A phenylalanine on a surface loop, with charged residues close by, marks the site this 83-residue minibinder is modelled against. The target is 1-(5-phosphoribosyl)-5-[(5-phosphoribosylamino)methylideneamino]imidazole-4-carboxamide isomerase, an enzyme of histidine biosynthesis. Every structure and outcome here comes from computation rather than an assay.

Target sequence: MLIPSIDLMGGKIVQLVQGEKKAFETTDFDAWCERFAGFPMVQLIDLDAAKRQGDNRELIANIVLRLPCQVGGGVRDADVAERLLAIGAKRVIVGSSYIRDGRVDVDFARGLAERCGTDRVIAAIDSREGFVAVRGWQESVPITAGEMIAALTPYVGGFLYTHVDTEGLLVGFPTDIARRLRTLTEKQLIAAGGIRSQEEIDELDGIGVDAVVGMAIYTGKLVVKGNS

Starting binder: MISEEEFRERFLELAEAIPRRSRRLRKSVMEALRRDGLEALRLALFRLYKAMRKARKDPEERRRYSREIIELWLSVDDDDDDR

Predicted complex (target, then binder):
Amino acid sequence: MLIPSIDLMGGKIVQLVQGEKKAFETTDFDAWCERFAGFPMVQLIDLDAAKRQGDNRELIANIVLRLPCQVGGGVRDADVAERLLAIGAKRVIVGSSYIRDGRVDVDFARGLAERCGTDRVIAAIDSREGFVAVRGWQESVPITAGEMIAALTPYVGGFLYTHVDTEGLLVGFPTDIARRLRTLTEKQLIAAGGIRSQEEIDELDGIGVDAVVGMAIYTGKLVVKGNS
Amino acid sequence: MISEEEFRERFLELAEAIPRRSRRLRKSVMEALRRDGLEALRLALFRLYKAMRKARKDPEERRRYSREIIELWLSVDDDDDDR
Repeated sequence: MLIPSIDLMGGKIVQLVQGEKKAFETTDFDAWCERFAGFPMVQLIDLDAAKRQGDNRELIANIVLRLPCQVGGGVRDADVAERLLAIGAKRVIVGSSYIRDGRVDVDFARGLAERCGTDRVIAAIDSREGFVAVRGWQESVPITAGEMIAALTPYVGGFLYTHVDTEGLLVGFPTDIARRLRTLTEKQLIAAGGIRSQEEIDELDGIGVDAVVGMAIYTGKLVVKGNS
Repeated sequence: MISEEEFRERFLELAEAIPRRSRRLRKSVMEALRRDGLEALRLALFRLYKAMRKARKDPEERRRYSREIIELWLSVDDDDDDR
């Protein structure tokens, strides 16, 4: 399944190369929300909240009323997660808060699942060549994506694996990684980073992996319209 | 699960991929190999991963060596389900 992404920074829709350099930005929220209407799910990321550099709460609230969203960025505790669900987010995406002192914080994961419902939570397991990346991908920790999956599967509805090395580069996603991760859990698995074509989305779907796509959509390399 | 001896053999093979011109990185990784116990060797392997990324800039080489490092890492914890 294709999941288009809306990334928010500074009150605008953006696409970043490698999480750092803006390659695209727009304020035409109506056009893009209309284009994504009819998709079963849209990813909505608050990059400012993720970086602790403000937030885009009003934009998020408006977009979740128009689109079925899985929402991430700065979701650091159950209070934030519950608020996002209460305003209409379908699911919440939680990343680095699962990690404490280089280890998976299972107590946090269990508490979040109890407060929000296991099926309402997605664990983001952004990885740089196998080890999980944190702090806006600036730091690796000695935990693999597979170890995150093993520890967190009881407490989440799915996993978002972003392959950091290909994110924003339109060079393709390493499908062999998705095949390996697919065997580690029965929960939803979502791939992101460098996906550029419907052929790649279909390959991932054939192994039971959903695809988050950003840059290819906004640059026109992949044409989408509300008929998913 | 691999033995500590087998882990060390695989670790040495991977460490030989660090370019010889990167002498400080190679020395640091080789010193970590002298520690006993598989948990200490896993931490040394994470150090090798970071050193390899710093020394090797070609994307294909980075992915290849990272995959091999991850496979070794998982072999320490893979005693219940060997896939």

That phenylalanine is the target's F131, and the binder faces it with helices 3 and 4. All mutations are in the binder. Each trial is compared with the parent sequence, meaning the best design so far.

Trial 1 changes Y to W at position 49 and I to V at position 70. Y49, in helix 3, touches the target's F131 and hydrogen-bonds to its R128 backbone; I70, in helix 4, rests on G130 and F131. Does binding go down?

Prediction: No, it goes up, and both mutations carry forward. W49 lies against the target's R128, F131 and S140 and hydrogen-bonds to the E129 backbone, while V70 keeps the old contacts. The larger ring may cover this patch better, though the two mutations cannot be separated.

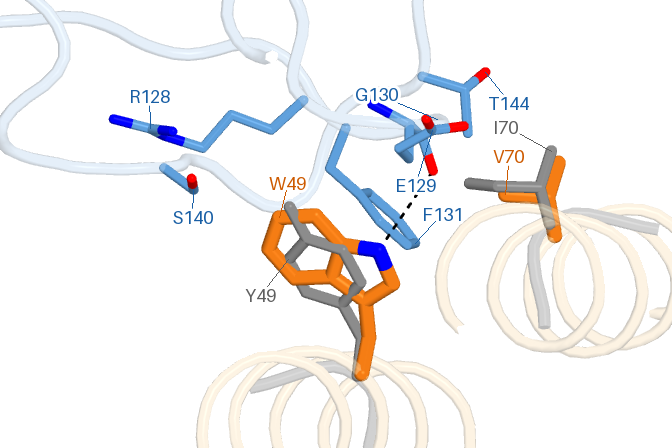
Positions 49 (Y to W) and 70 (I to V) near R128, E129 and F131, with old side chains gray, new ones orange and target residues blue. Here and below, any dashes link polar atoms that lie close in one sampled model; some don't hold up in repeat predictions, and the text doesn't count them.

Say we engineer F to D at position 46 and R to K at position 63. F46, in helix 3, nestles against the target's F131, S140, V141 and P142; R63, in helix 4, touches E129. Gain, loss or no real change?

Prediction: A large loss, with no reliable pose for the complex. Putting a charge on a largely nonpolar patch is the likely problem.

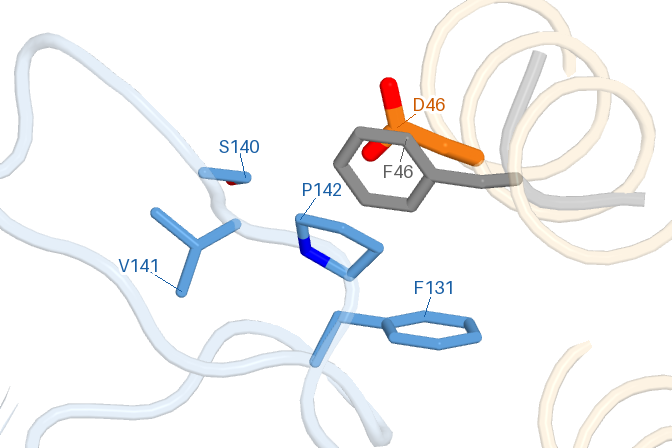
F to D at position 46, overlaid on the parent's pose beside the target's F131, S140, V141 and P142.

Trial 3 makes F to L at position 46, on that same patch, and V to I at position 70, beside the target's G130 and F131. Does this favour binding or disfavour it?

Prediction: It strongly disfavours it, leaving the pose uncertain. The starting design accommodates I70, so suspicion falls on L46. Being hydrophobic may not be enough without a broad, flat ring.

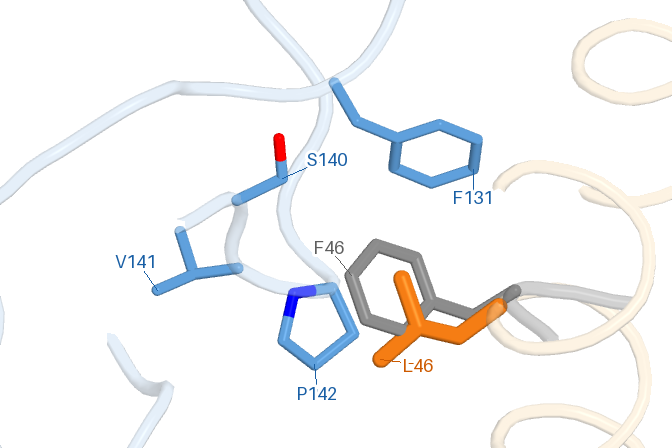
F to L at position 46, placed on the parent's pose near the target's F131 and P142.

In helix 3, R53 lies against the target's R128 and forms a salt bridge with D165, while R63 touches E129. Is binding worse or better with R to P at position 53 and R to N at position 63?

Prediction: Far worse, with no dependable binding arrangement. Proline cannot make the salt bridge and tends to disrupt helices, although N63 may share the blame.

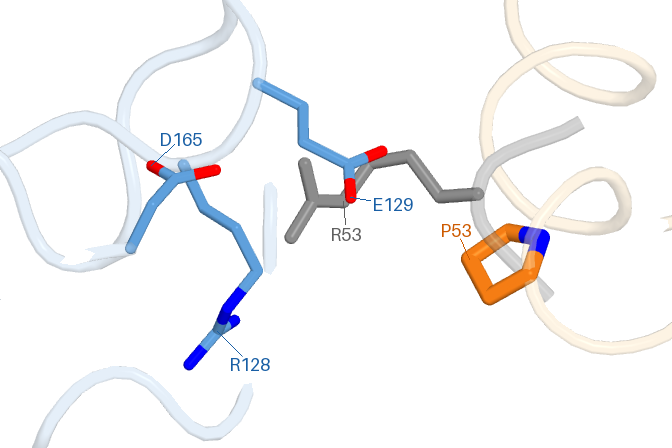
R to P at position 53, with the target's R128, E129 and D165.

The binder's R42, also in helix 3, forms a salt bridge with the target's E147, one turn from the ring of F46. Would R to K at position 42 and F to K at position 46 make the binder worse or better?

Prediction: Much worse; the binder cannot be placed with confidence. K42 keeps its positive charge, so losing the ring at 46 seems the likelier cause.

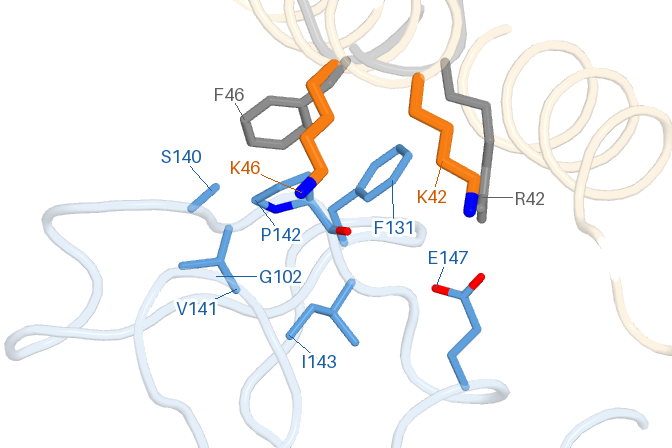
R to K at position 42 and F to K at position 46, overlaid on the parent's pose near the target's F131, P142 and E147.

Trial 6 pairs F to A at position 46, opposite the target's F131 and P142, with L to I at position 74, where helix 4 touches E147. Does binding fall?

Prediction: Yes, steeply, and no convincing pose emerges. Alanine would probably leave a hollow where the ring sits, and branched isoleucine may suit helix 4 less well.

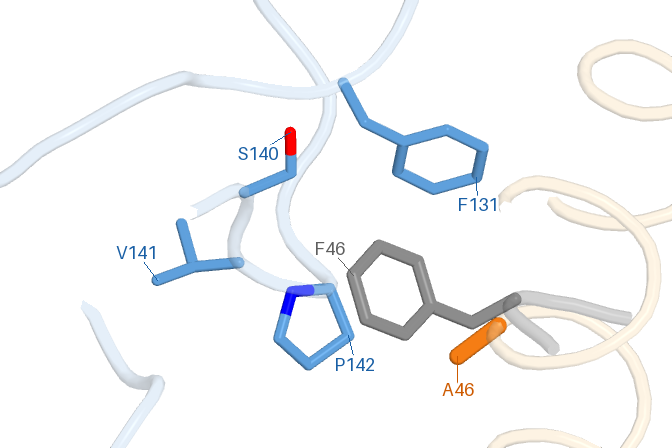
F to A at position 46, placed on the parent's pose by the target's F131, S140, V141 and P142.

Say we combine F to V at position 46, W to L at position 49 and L to I at position 74. The two rings share the target's F131 and S140, and L74 meets E147. Gain, loss or no real change?

Prediction: A heavy loss, with the docking unresolved. Smaller side chains probably cannot replace the rings. Every replacement of F46 so far fares badly, though each comes with other mutations.

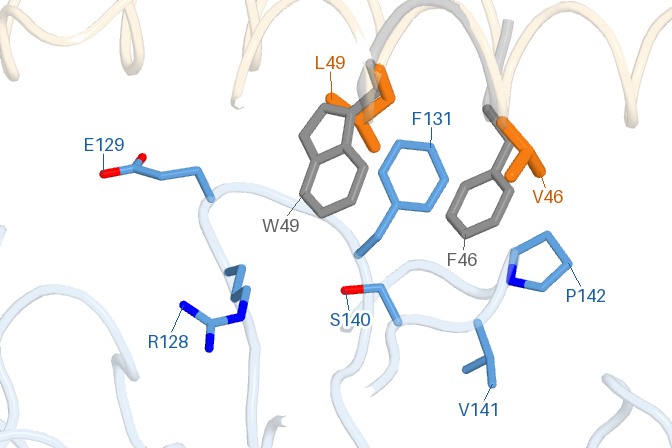
F to V at position 46 and W to L at position 49, overlaid on the parent's pose around the target's F131 and S140.

Trial 8 makes L to E at position 74, D to R at position 79 and D to E at position 80. L74 touches the target's E147, while the two loop aspartates have no stable partner. Is binding favoured or disfavoured?

Prediction: Favoured, and this becomes the parent sequence. E74 hydrogen-bonds to the target's T144, V70 now reaches T144 too, and R63 meets P174. R79 and E80 make no lasting contact. A polar partner for the threonine hydroxyl plausibly helps, though it is not tested alone.

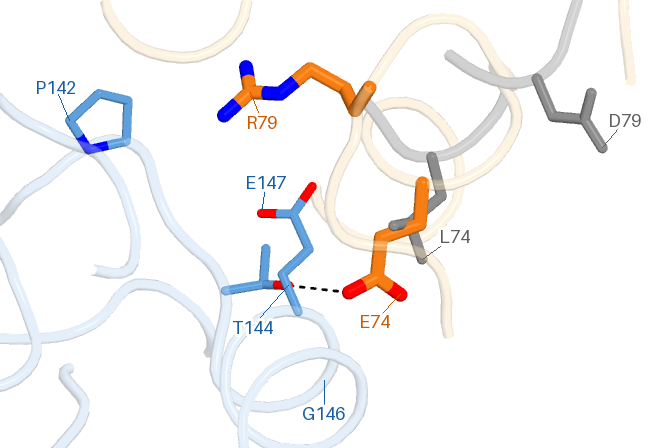
L to E at position 74 and D to R at position 79, with the target's P142, T144, G146 and E147.

Neither E39 in helix 3 nor E61 in helix 4 holds a contact with the target. Is binding worse or better with E to R at position 39 and E to A at position 61?

Prediction: Better, and both are kept. R39 lies against the target's R103 despite their like charges, and the binder's D78 and D82 form salt bridges with R103. A61 touches no target residue steadily, and R63 loses P174. The new bridges may outweigh the repulsion between the arginines.

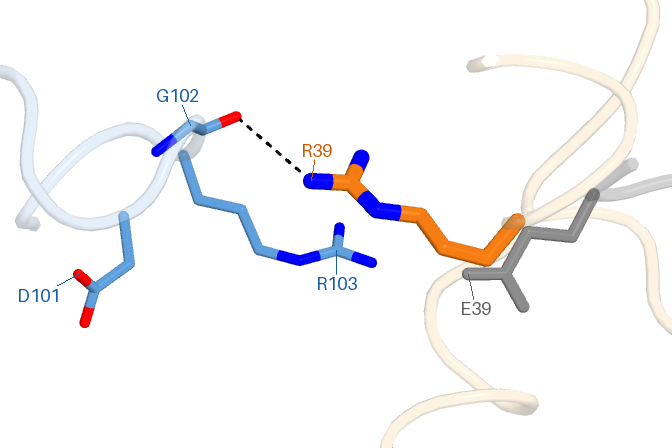
E to R at position 39, with the target's D101, G102 and R103.

R35 sits in a binder loop without a target partner, while R67 in helix 4 forms a salt bridge with the target's D176. Would R to E at position 35 and R to E at position 67 make binding worse or better?

Prediction: Better, giving a new parent sequence. Neither glutamate settles against the target. The binder's W49 and R53 gain contact with E129, while W49 gives up R128 and R53 loses its bridge to D165. A shift toward E129 may compensate for the lost bridges, but the contacts do not fully explain the gain.

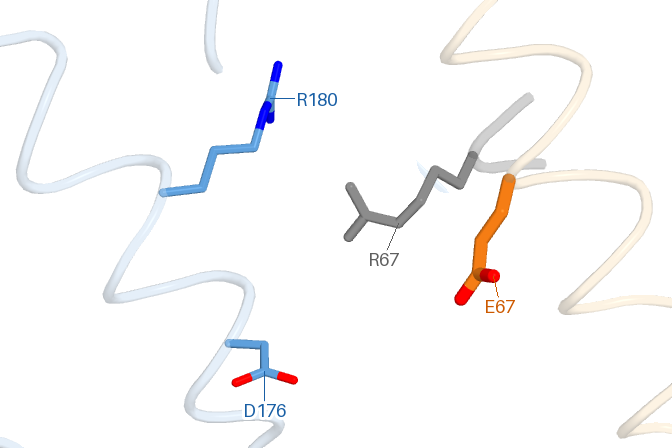
R to E at position 67, with the target's D176 and R180.

Trial 11 changes M to A at position 52, in helix 3, and R to M at position 56, in the following loop. Neither old residue engages the target. Does binding go down?

Prediction: Yes, it does. The new residues also stay off the target. W49 gains a hydrogen bond to the E129 backbone, but the binder's R39 and D78 lose R103, and L43 loses P142. The mutations may indirectly alter how the helices sit.

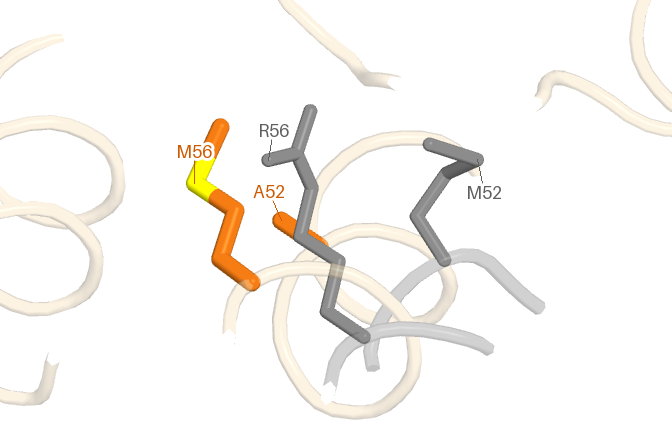
M to A at position 52 and R to M at position 56, with no target residue near enough to draw.

Say we engineer W to Y at position 73 and D to L at position 82. W73, in helix 4, covers the target's F131, P142, T144 and E147, hydrogen-bonding to the last; D82, in the tail, pairs with R103. Gain, loss or no real change?

Prediction: No real change, so the parent sequence stays. Y73 covers the same residues and hydrogen-bonds to the P142 backbone instead. L82 only grazes R103, and W49 adds a hydrogen bond to E129. Tyrosine appears to be a workable substitute here.

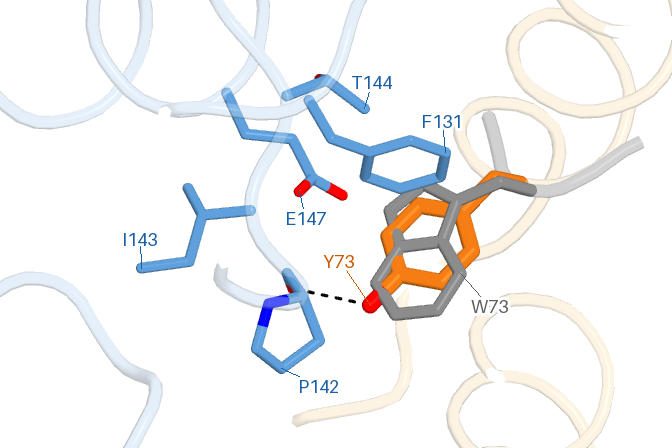
W to Y at position 73, with the target's F131, P142, T144 and E147.

Trial 13 makes S to N at position 3 and S to D at position 22, both in loops, plus Y to T at position 65 in helix 4. None has a regular target contact. Does this favour binding or disfavour it?

Prediction: It disfavours it. The replacements make no steady contacts either, so the interface offers no explanation.

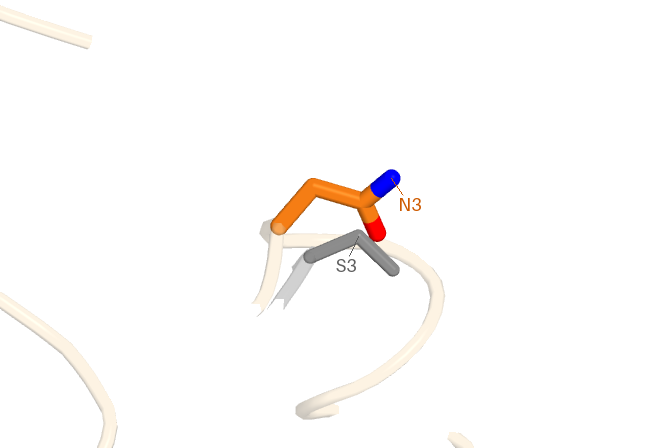
S to N at position 3, with no target residue within drawing range.

The binder's P19, in a loop, and L45, in helix 3, also lack target partners. Is binding worse or better with P to M at position 19 and L to A at position 45?

Prediction: Worse. Neither new residue engages the target, yet the binder's R62 loses its packing against E129, and S66 loses its hydrogen bond to that residue. Looser packing within the binder could be responsible.

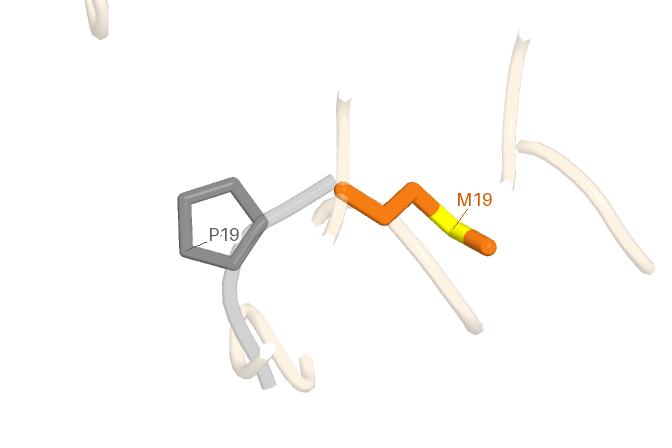
P to M at position 19, with the old binder overlaid on the new pose and no target residue close enough to show.

R21 sits in a binder loop with no target contact, while S66 in helix 4 hydrogen-bonds to the target's E129. Would R to G at position 21 and S to L at position 66 make binding worse or better?

Prediction: Neither, and the parent sequence is retained. G21 stays off the target, and L66 touches E129 without the hydrogen bond. R62 loses its packing on E129 and I69 loses F131, while W49 gains a hydrogen bond to the E129 backbone. These changes may roughly cancel.

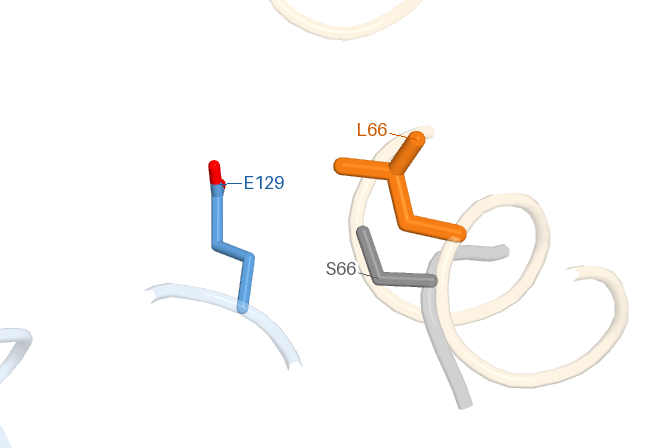
S to L at position 66, beside the target's E129.

The best design overall comes from trial 10 and carries the mutations of trials 1, 8, 9 and 10. It is predicted to bind far better than the start, with a confidently modelled interface.

Final binder: MISEEEFRERFLELAEAIPRRSRRLRKSVMEALREDGLRALRLALFRLWKAMRKARKDPEARRRYSEEIVELWESVDDREDDR

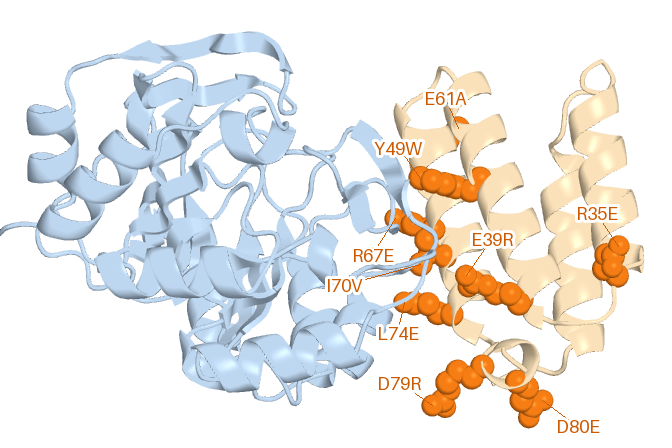
The final complex, with the target pale blue, the binder pale orange and side chains that differ from the start as orange spheres.

For this target, the predictions favour aromatic rings gathered around its F131 and P142: F at binder position 46, W at 49, and W or Y at 73. Aliphatic L43, I69 and V70 fill in around them.

At the rim, they favour polar partners. The binder's R42 pairs with the target's E147, E74 with T144, and acidic D78 and D82 with R103, which R39 also touches. R53, R62 and S66 surround the target's E129. Individual polar links appear negotiable, since the bridges to D165 and D176 disappear as the design improves.

The predictions argue against replacing F46 with a charged or aliphatic side chain, and against proline at position 53 in helix 3. They also suggest care with bulky residues such as the binder's L45, M52 and Y65. These make no steady target contact, yet each trial that shrinks one of them, alongside other mutations, lowers predicted binding.